Biochemist: The target is a DUF559 domain-containing protein from Rhizobiaceae: MRLDATDAEAIVWSHIRNRLLNGFKFRRQVPIGPYIADFVCQERKLVVELDGFQHAESSHDLVRDQYLNTLGYRVLRFWNQDVYSSLHDVLRHLVEVLEGRA

The starting minibinder is: MSEVEELEKVIKEVREAIEKGEEDKEKLIKMYQKLKEVGKKLKDLYGDENFEEKAKKMSPEEVKIVVKKQLSRAEFLLSRLKQ

Here is the predicted structure of the unmutated complex.
């Protein structure tokens, strides 16, 4: 069964909202300059983005990531498919990044 | 050296270069290639087969962003393999 991109965002949000993931505060659909980030943990300056696998590297993505990096954000990306098939790995790695181990 | 150990070594090498501010486009392209090559040995982390050709039209800054993206995916792979 295949889910669309908004389903992957809802799945991740249900596990990170309300400080559920080790007490870190996330916001969703956060405006940063001209862009809307999927999830942001401000205390760690971390943007988390969920990507469709069919996407090739585009100039828009490069400009967006460069902009976020200049503001001090780290951008962490996961494939939507990994959210669907390996959610526990996604959340564990997200914790590793949040805690400075990755 | 096991393939997992090789992946971990390449990740450290690329991360250190990025942290030190590497700006040389050819070196950045080689780092992308190393990540792709070790990923292929692990049957994961395949990357863009056409990247070298696309990189001819890119600035060093743009290549660095692609390298950072591939590095992040490599770090996720390593996390899964160390479970």
């Amino acid at each position: 069964m295949r889910l669309d991109a908004t389903d992957a965002e809802a799945i991740v949000w249900s596990h990170i909202r309300n400080r559920l993931l080790n007490g870190f505060k996330f916001r969703r659909q956060v405006p940063i300059g001209p862009y809307i980030a999927d999830f942001v943990c401000q205390e760690r300056k971390l943007v988390v983005e969920l990507d469709g696998f069919q996407h090739a590297e585009s100039s828009h993505d490069l400009v967006r990531d460069q902009y976020l990096n200049t503001l001090g954000y780290r951008v962490l990306r996961f494939w939507n498919q990994d959210v669907y098939s390996s959610l526990h790995d996604v959340l564990r790695h997200l914790v590793e990044v949040l805690e400075g181990r990755a | 050296m096991s393939e997992v150990e090789e992946l971990e070594k390449v990740i450290k090498e690329v991360r250190e270069a990025i942290e030190k501010g590497e700006e040389d486009k050819e070196k950045l392209i080689k780092m992308y290639q190393k990540l792709k090559e070790v990923g292929k040995k692990l049957k994961d982390l395949y990357g863009d087969e056409n990247f070298e050709e696309k990189a001819k039209k890119m600035s060093p800054e743009e290549v660095k962003i692609v390298v950072k993206k591939q590095l992040s995916r490599a770090e996720f792979l390593l996390s899964r393999l160390k479970q």

How does it sit?

Structural biologist: Structures and binding outcomes here are all computed, not measured. The binder lays its fourth helix along the target. Its E62 and I65 rest on target L62, while K69, R73 and E75 form salt bridges with target E57, D51 and R74, respectively. Further along, binder F76 nestles among target F78, D82, D89, V90 and H93.

Biochemist: What about R73F/F76R/S79E? Besides those contacts, R73 leans on target W79, and S79 touches target H93 and hydrogen-bonds to E96.

Structural biologist: Predicted affinity decreases sharply, and no reliable pose emerges. Putting a charge in the phenylalanine's site may be costly, but any of the swaps could contribute. The start remains the running best.

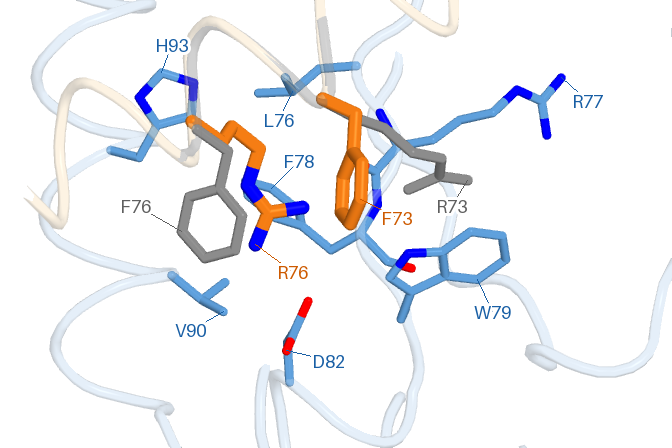
F76R and R73F are overlaid on the earlier pose near target F78, W79 and H93, with old side chains gray, new ones orange and target residues blue. The close-ups each come from a single predicted structure, whose polar contacts are dashed; the text follows the consensus of the predictions, so the two can differ.

Biochemist: And K69Y/Q70R? K69 pairs with target E57 but lies against R77, while Q70 has no steady partner.

Structural biologist: Computed binding goes up, making this the running best. Y69 packs against target A56, E57 and R77 and hydrogen-bonds to W79; R70 makes no lasting contact. Binder Y32 and Y46 now reach target E57 and W79, respectively, though R73 loses target D51. Tyrosine probably helps by adding surface while removing a positive charge beside an arginine.

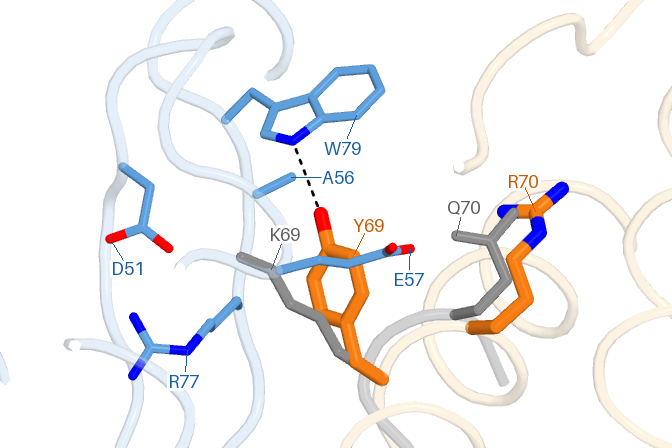
K69Y and Q70R are shown with target A56, E57, R77 and W79.

Biochemist: How does K27E/S79E fare? K27 has no steady contact, and S79 hydrogen-bonds to target E96.

Structural biologist: Computed binding goes down steeply, leaving the binder's placement uncertain. I suspect S79E, which replaces a small hydrogen-bond donor with a negative charge facing another.

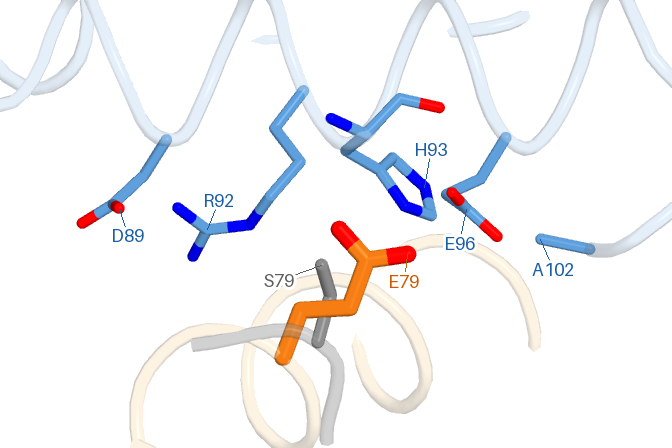
S79E is shown with target R92, H93 and E96.

Biochemist: Take D48Q/F76R/S79E. D48 lies near the like-charged target E57, F76 occupies its site by target F78, and S79 bonds to target E96.

Structural biologist: There is a large decrease in predicted affinity, with no dependable pose. Any relief of repulsion at binder position 48 seems outweighed by the other swaps.

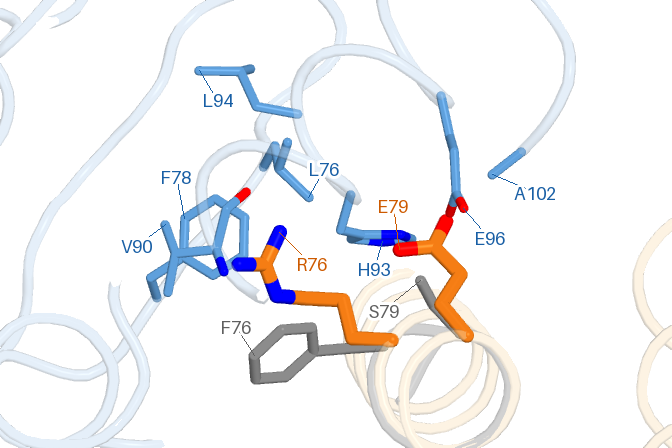
F76R and S79E are overlaid on the earlier pose near target F78, H93 and E96.

Biochemist: What does Q33N/I65Q do? Q33, in the second helix, has no steady partner; I65 rests on target L62 and Q66.

Structural biologist: Predicted affinity increases, and both swaps join the running best. Q65 keeps that packing and adds a hydrogen bond to target N69, while N33 stays unengaged. Binder E61 gains target Q66, and Y32 loses its bond to target E57. Glutamine plausibly suits this partly polar target helix because it packs with its stem and bonds with its tip.

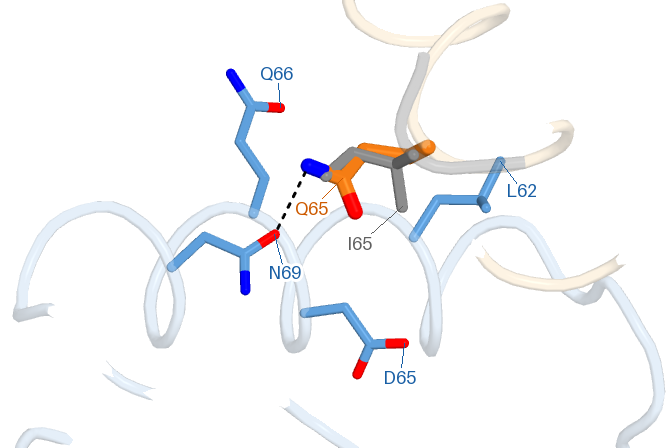
I65Q is shown with target L62, Q66 and N69.

Biochemist: And E61Q/E75N? E61 touches target Q66, and E75 pairs with target R74.

Structural biologist: Computed binding is essentially unchanged, so the running best stays. Q61 still touches target Q66, while N75 merely grazes target H93. The lost salt bridge may be worth little, unless the other swap compensates.

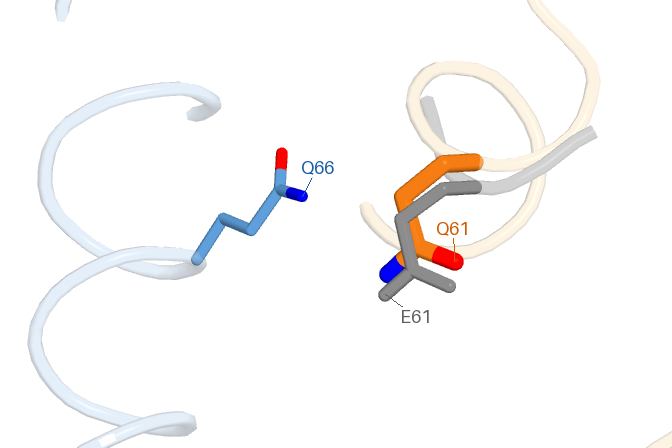
E61Q is shown with target Q66.

Biochemist: What about Y32K/E61T? Y32 now only brushes target E57, and E61 lies against target Q66.

Structural biologist: Predicted affinity decreases. Both new residues keep much the same contacts, and binder R80 even gains bonds to target D82 and S86, so the contacts don't explain the loss.

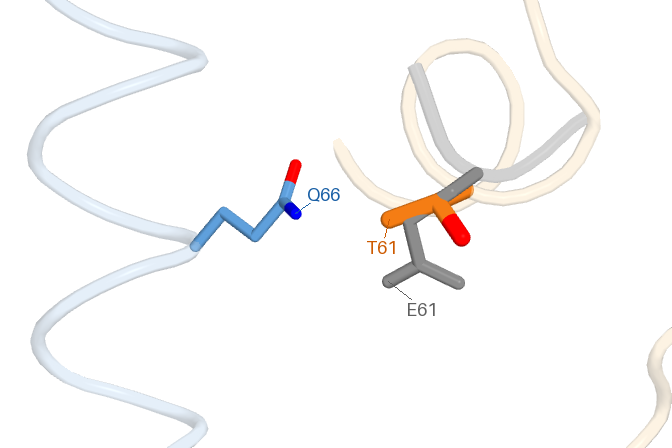
E61T is shown with target Q66.

Biochemist: Consider E61Y/R73Q/F76I. E61 meets target Q66, R73 currently touches target W79 and pairs with D82, and F76 sits against target F78 and H93.

Structural biologist: Computed binding goes far down, and the complex has no convincing arrangement. Losing both the arginine's charge and the flat aromatic ring is a likely cause, though their shares can't be separated.

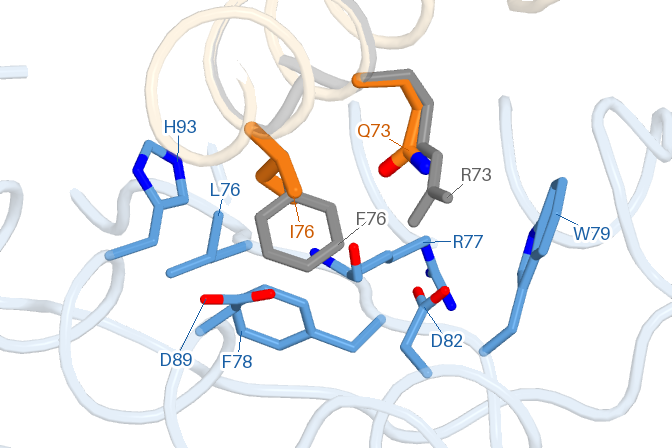
F76I and R73Q are overlaid on the earlier pose near target F78, W79, D82 and H93.

Biochemist: And E61P/R73M, replacing the same partners of target Q66, W79 and D82?

Structural biologist: Predicted affinity decreases greatly, with no trustworthy pose. Methionine is long but cannot form a salt bridge, and proline might also disturb the start of the binder's fourth helix.

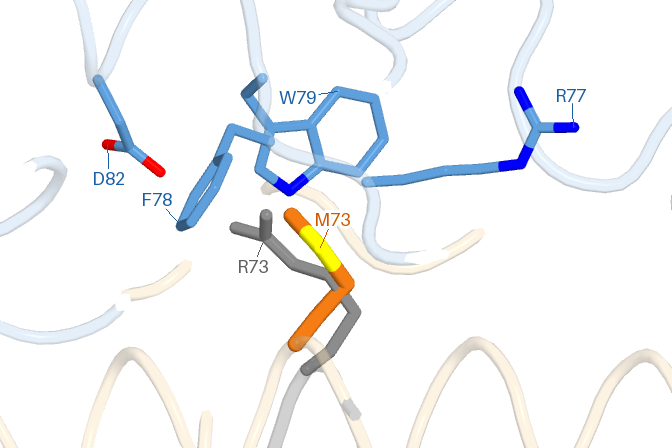
R73M is shown with target R77, W79 and D82.

Biochemist: How about V66R/Q83Y? V66 touches target L62, and the terminal Q83 touches target R92.

Structural biologist: Computed binding goes down. R66 keeps target L62 and adds a salt bridge to E57, and Y83 stays on target R92. However, binder Y69 loses its packing against target R77, so the bulky arginine may unsettle a useful neighbor.

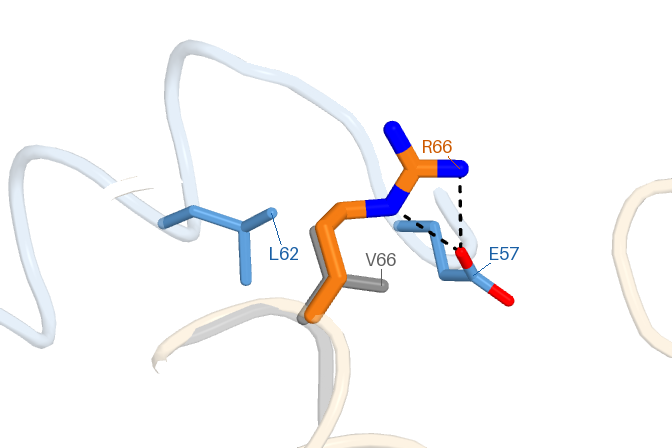
V66R is shown with target E57 and L62.

Biochemist: What happens with P60L/Y69K/F76H? P60 has no steady contact, Y69 engages target E57, R77 and W79, and F76 lies by target F78 and V90.

Structural biologist: Predicted affinity decreases sharply, and the binder finds no clear seat. Lysine presumably restores the repulsion with target R77, while histidine offers a smaller, more polar ring to a partly hydrophobic site.

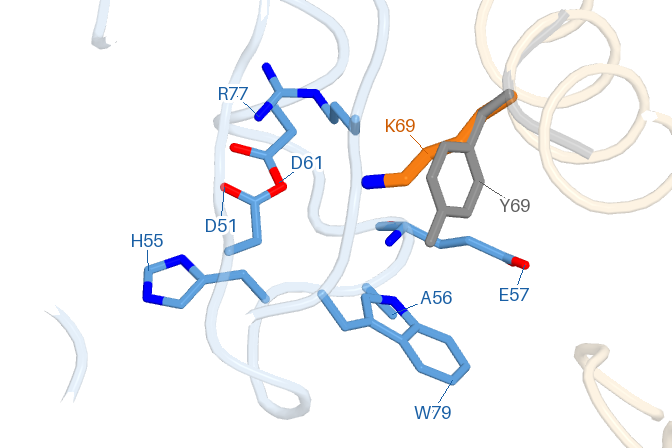
Y69K is overlaid on the earlier pose near target E57, R77 and W79.

Biochemist: And E62L/V66R/F76A? E62 skims target L62, V66 packs against it, and F76 has its usual site.

Structural biologist: Computed binding goes down heavily, without a reliable pose. Alanine removes the whole ring, which seems the likeliest cause, although V66R also appears in an earlier losing design.

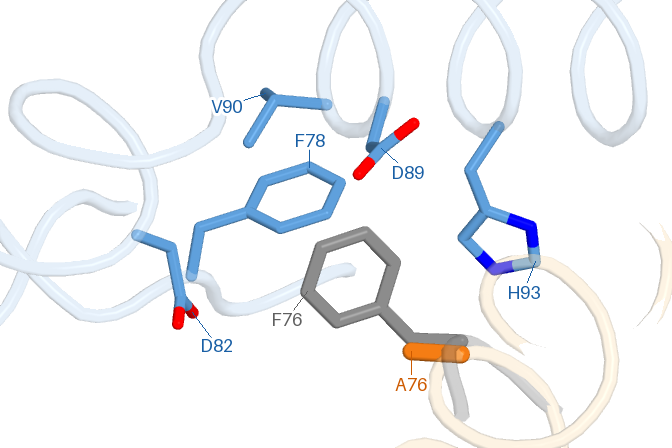
F76A is overlaid on the earlier pose near target F78, V90 and H93.

Biochemist: Take M58H/Q65S. M58 is a loop residue with no steady partner; Q65 lies on target L62 and Q66 and bonds to N69.

Structural biologist: The decrease in predicted affinity is large, and the pose is unresolved. Serine is probably too short to supply the packing that both isoleucine and glutamine offer, though the loop swap may matter too.

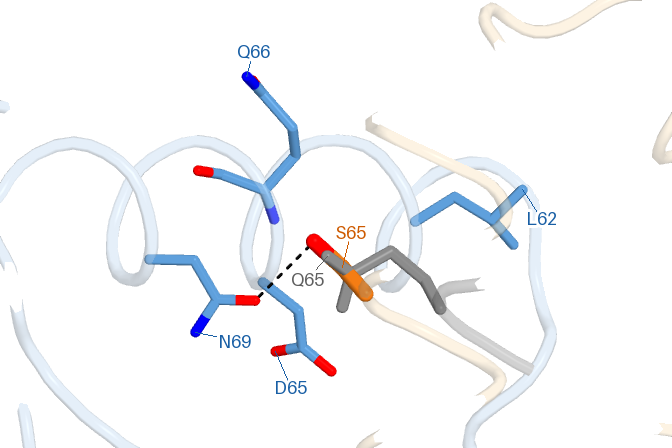
Q65S is shown with target L62, Q66 and N69.

Biochemist: What about R15K/A55L/V66A? R15 and A55, in the first and third helices, have no steady target contacts, and V66 rests on target L62.

Structural biologist: Computed binding goes up, and this becomes the running best. K15 and L55 remain unengaged, and A66 hardly reaches target L62. Elsewhere, binder Y32 and F51 close onto target E57, with Y32 hydrogen-bonding to it. Some contacts go, including binder Y69's bond to target W79. The helices may settle differently around target E57, but no single swap can take the credit.

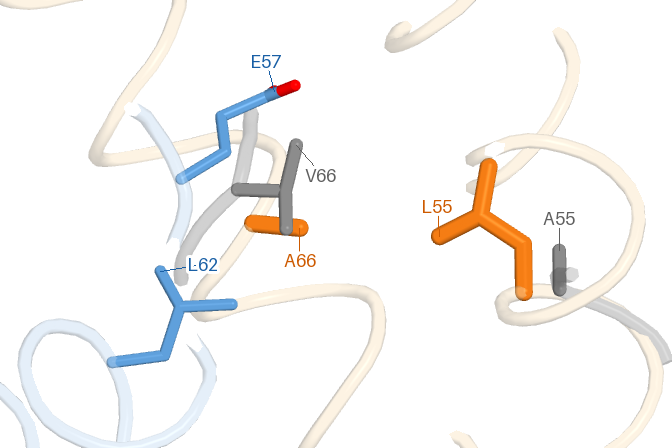
V66A and A55L are shown with target E57 and L62.

Biochemist: And Y46I/E75H/Q83E? The loop residue Y46 covers target A56, E57 and W79, E75 pairs with target R74, and Q83 touches target R92.

Structural biologist: Predicted affinity decreases greatly. I46 retains only target W79, H75 loses the salt bridge, and E83 gains one with target R92. Binder Y69 also loses its bond to the backbone of target E57. Since an earlier design tolerates losing E75, I suspect mainly the missing tyrosine against the target loop.

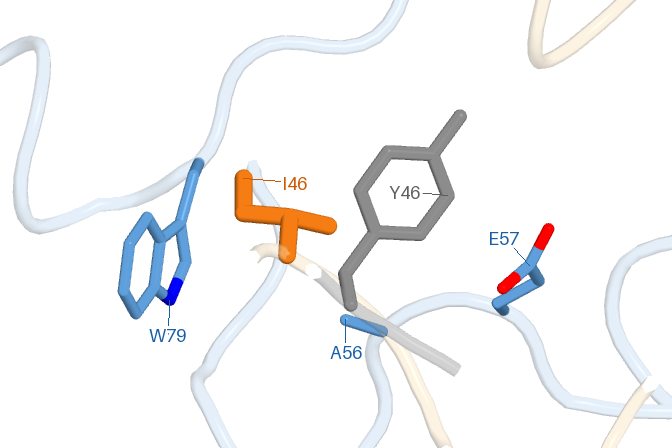
Y46I is shown with target A56, E57 and W79.

Biochemist: How does D48T/R73V fare? D48 grazes target E57. R73 now pairs with target D51, bonds to the backbone of R77, and lies against R77 and W79.

Structural biologist: Computed binding goes down steeply. T48 touches target E57, but V73 holds nothing steadily, and binder Y46 and Y69 lose contacts with the target loop. Valine apparently lacks the reach and charge this position needs.

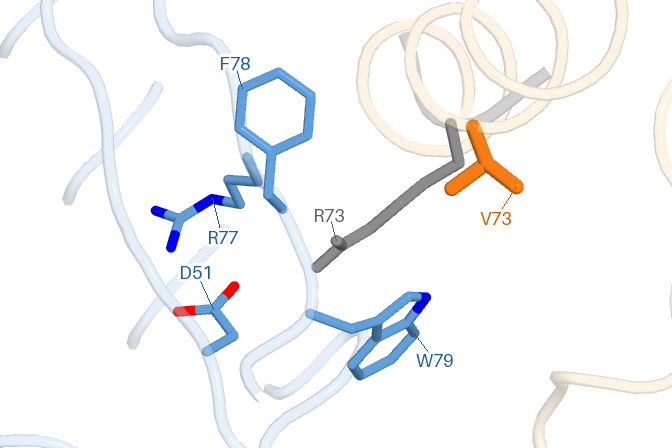
R73V is shown with target D51, R77 and W79.

Biochemist: What about Q65I/F76R? Q65 spans target L62, D65, Q66 and N69, and F76 remains beside target F78 and V90.

Structural biologist: A large decrease in predicted affinity follows, with no credible pose. The starting design docks with isoleucine at 65, so arginine in the aromatic site is the stronger suspect.

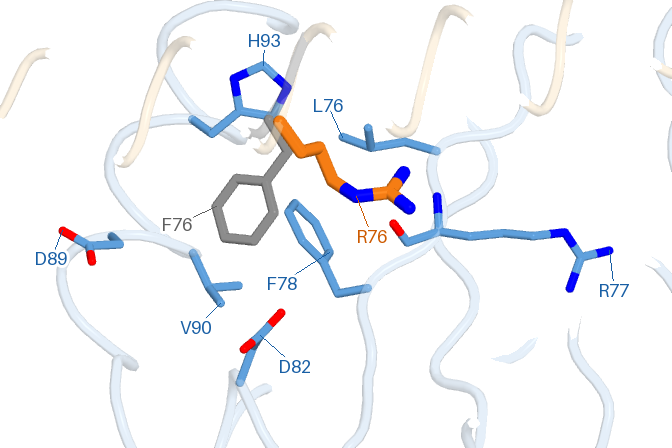
F76R is overlaid on the earlier pose near target F78, V90 and H93.

Biochemist: Consider Y32F/Y69K/R70E. All three hold target E57: Y32 by a hydrogen bond, Y69 by a bond to its backbone, and R70 now by a salt bridge.

Structural biologist: Computed binding goes far down. F32 and E70 have no lasting contacts, while K69 pairs with target D61 but sits beside the positive R77. Binder Y46 also lets go of target A56 and E57. Dismantling the network around that glutamate probably explains the loss.

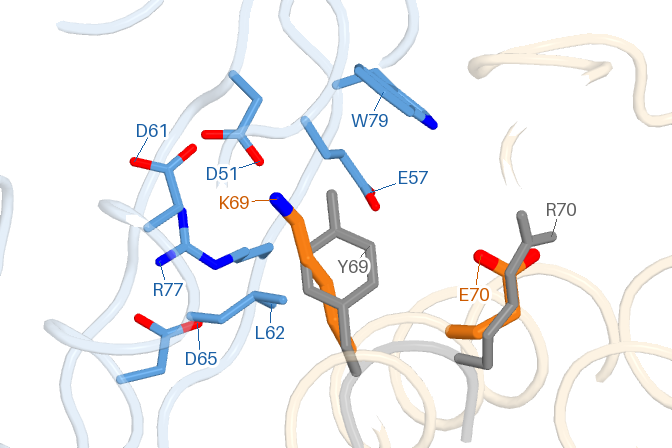
Y69K and R70E are shown with target E57, D61 and R77.

Biochemist: And Q65S/R70E/S79E? The old residues bond to target N69, E57 and E96, respectively.

Structural biologist: Predicted affinity decreases sharply, and no placement is dependable. Both new glutamates would likely face target glutamates, while serine gives up reach.

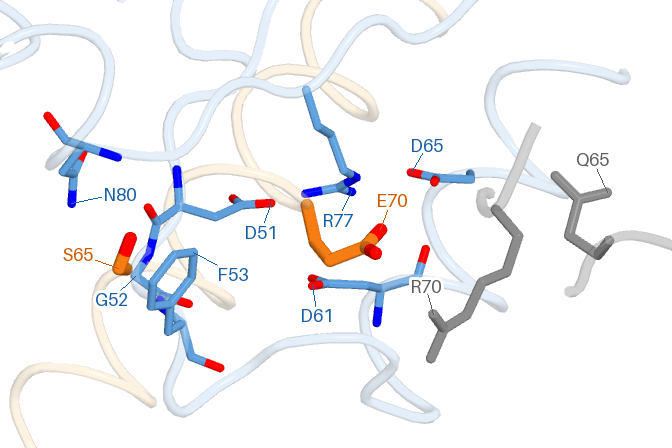
Q65S and R70E are overlaid on the earlier pose near target D51, D61, D65 and R77.

Biochemist: Which design is best overall?

Structural biologist: The one carrying R15K/Q33N/A55L/I65Q/V66A/K69Y/Q70R, whose predicted affinity increases greatly over the start: MSEVEELEKVIKEVKEAIEKGEEDKEKLIKMYNKLKEVGKKLKDLYGDENFEEKLKKMSPEEVKQAVKYRLSRAEFLLSRLKQ

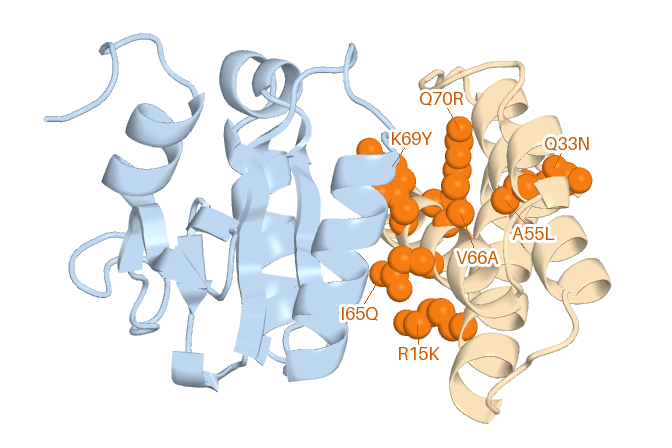
The whole final complex shows the target in pale blue and the binder in pale orange, with side chains that differ from the start as orange spheres.

Biochemist: So what does this target want from a binder?

Structural biologist: The predictions favor a helix combining aromatic packing with long polar side chains. That means phenylalanine at 76 against target F78, V90 and H93, arginine at 73 reaching target D51 and W79, tyrosine at 69 beside target R77, and glutamine at 65 spanning target L62 and N69. They also favor surrounding target E57 with binder Y32, Y46, F51, Y69 and R70, and keeping small residues at binder positions 66 and 79. Binder R80 adds salt bridges to target D82 and D89, while the one from binder E75 looks dispensable.

Because the swaps come in groups, these preferences are inferences. On the binder, the predictions argue against replacing F76 or R73, shortening Q65 to serine, losing the ring at 46, restoring lysine at 69, or placing acids at 70 and 79, where the target already presents negative charge.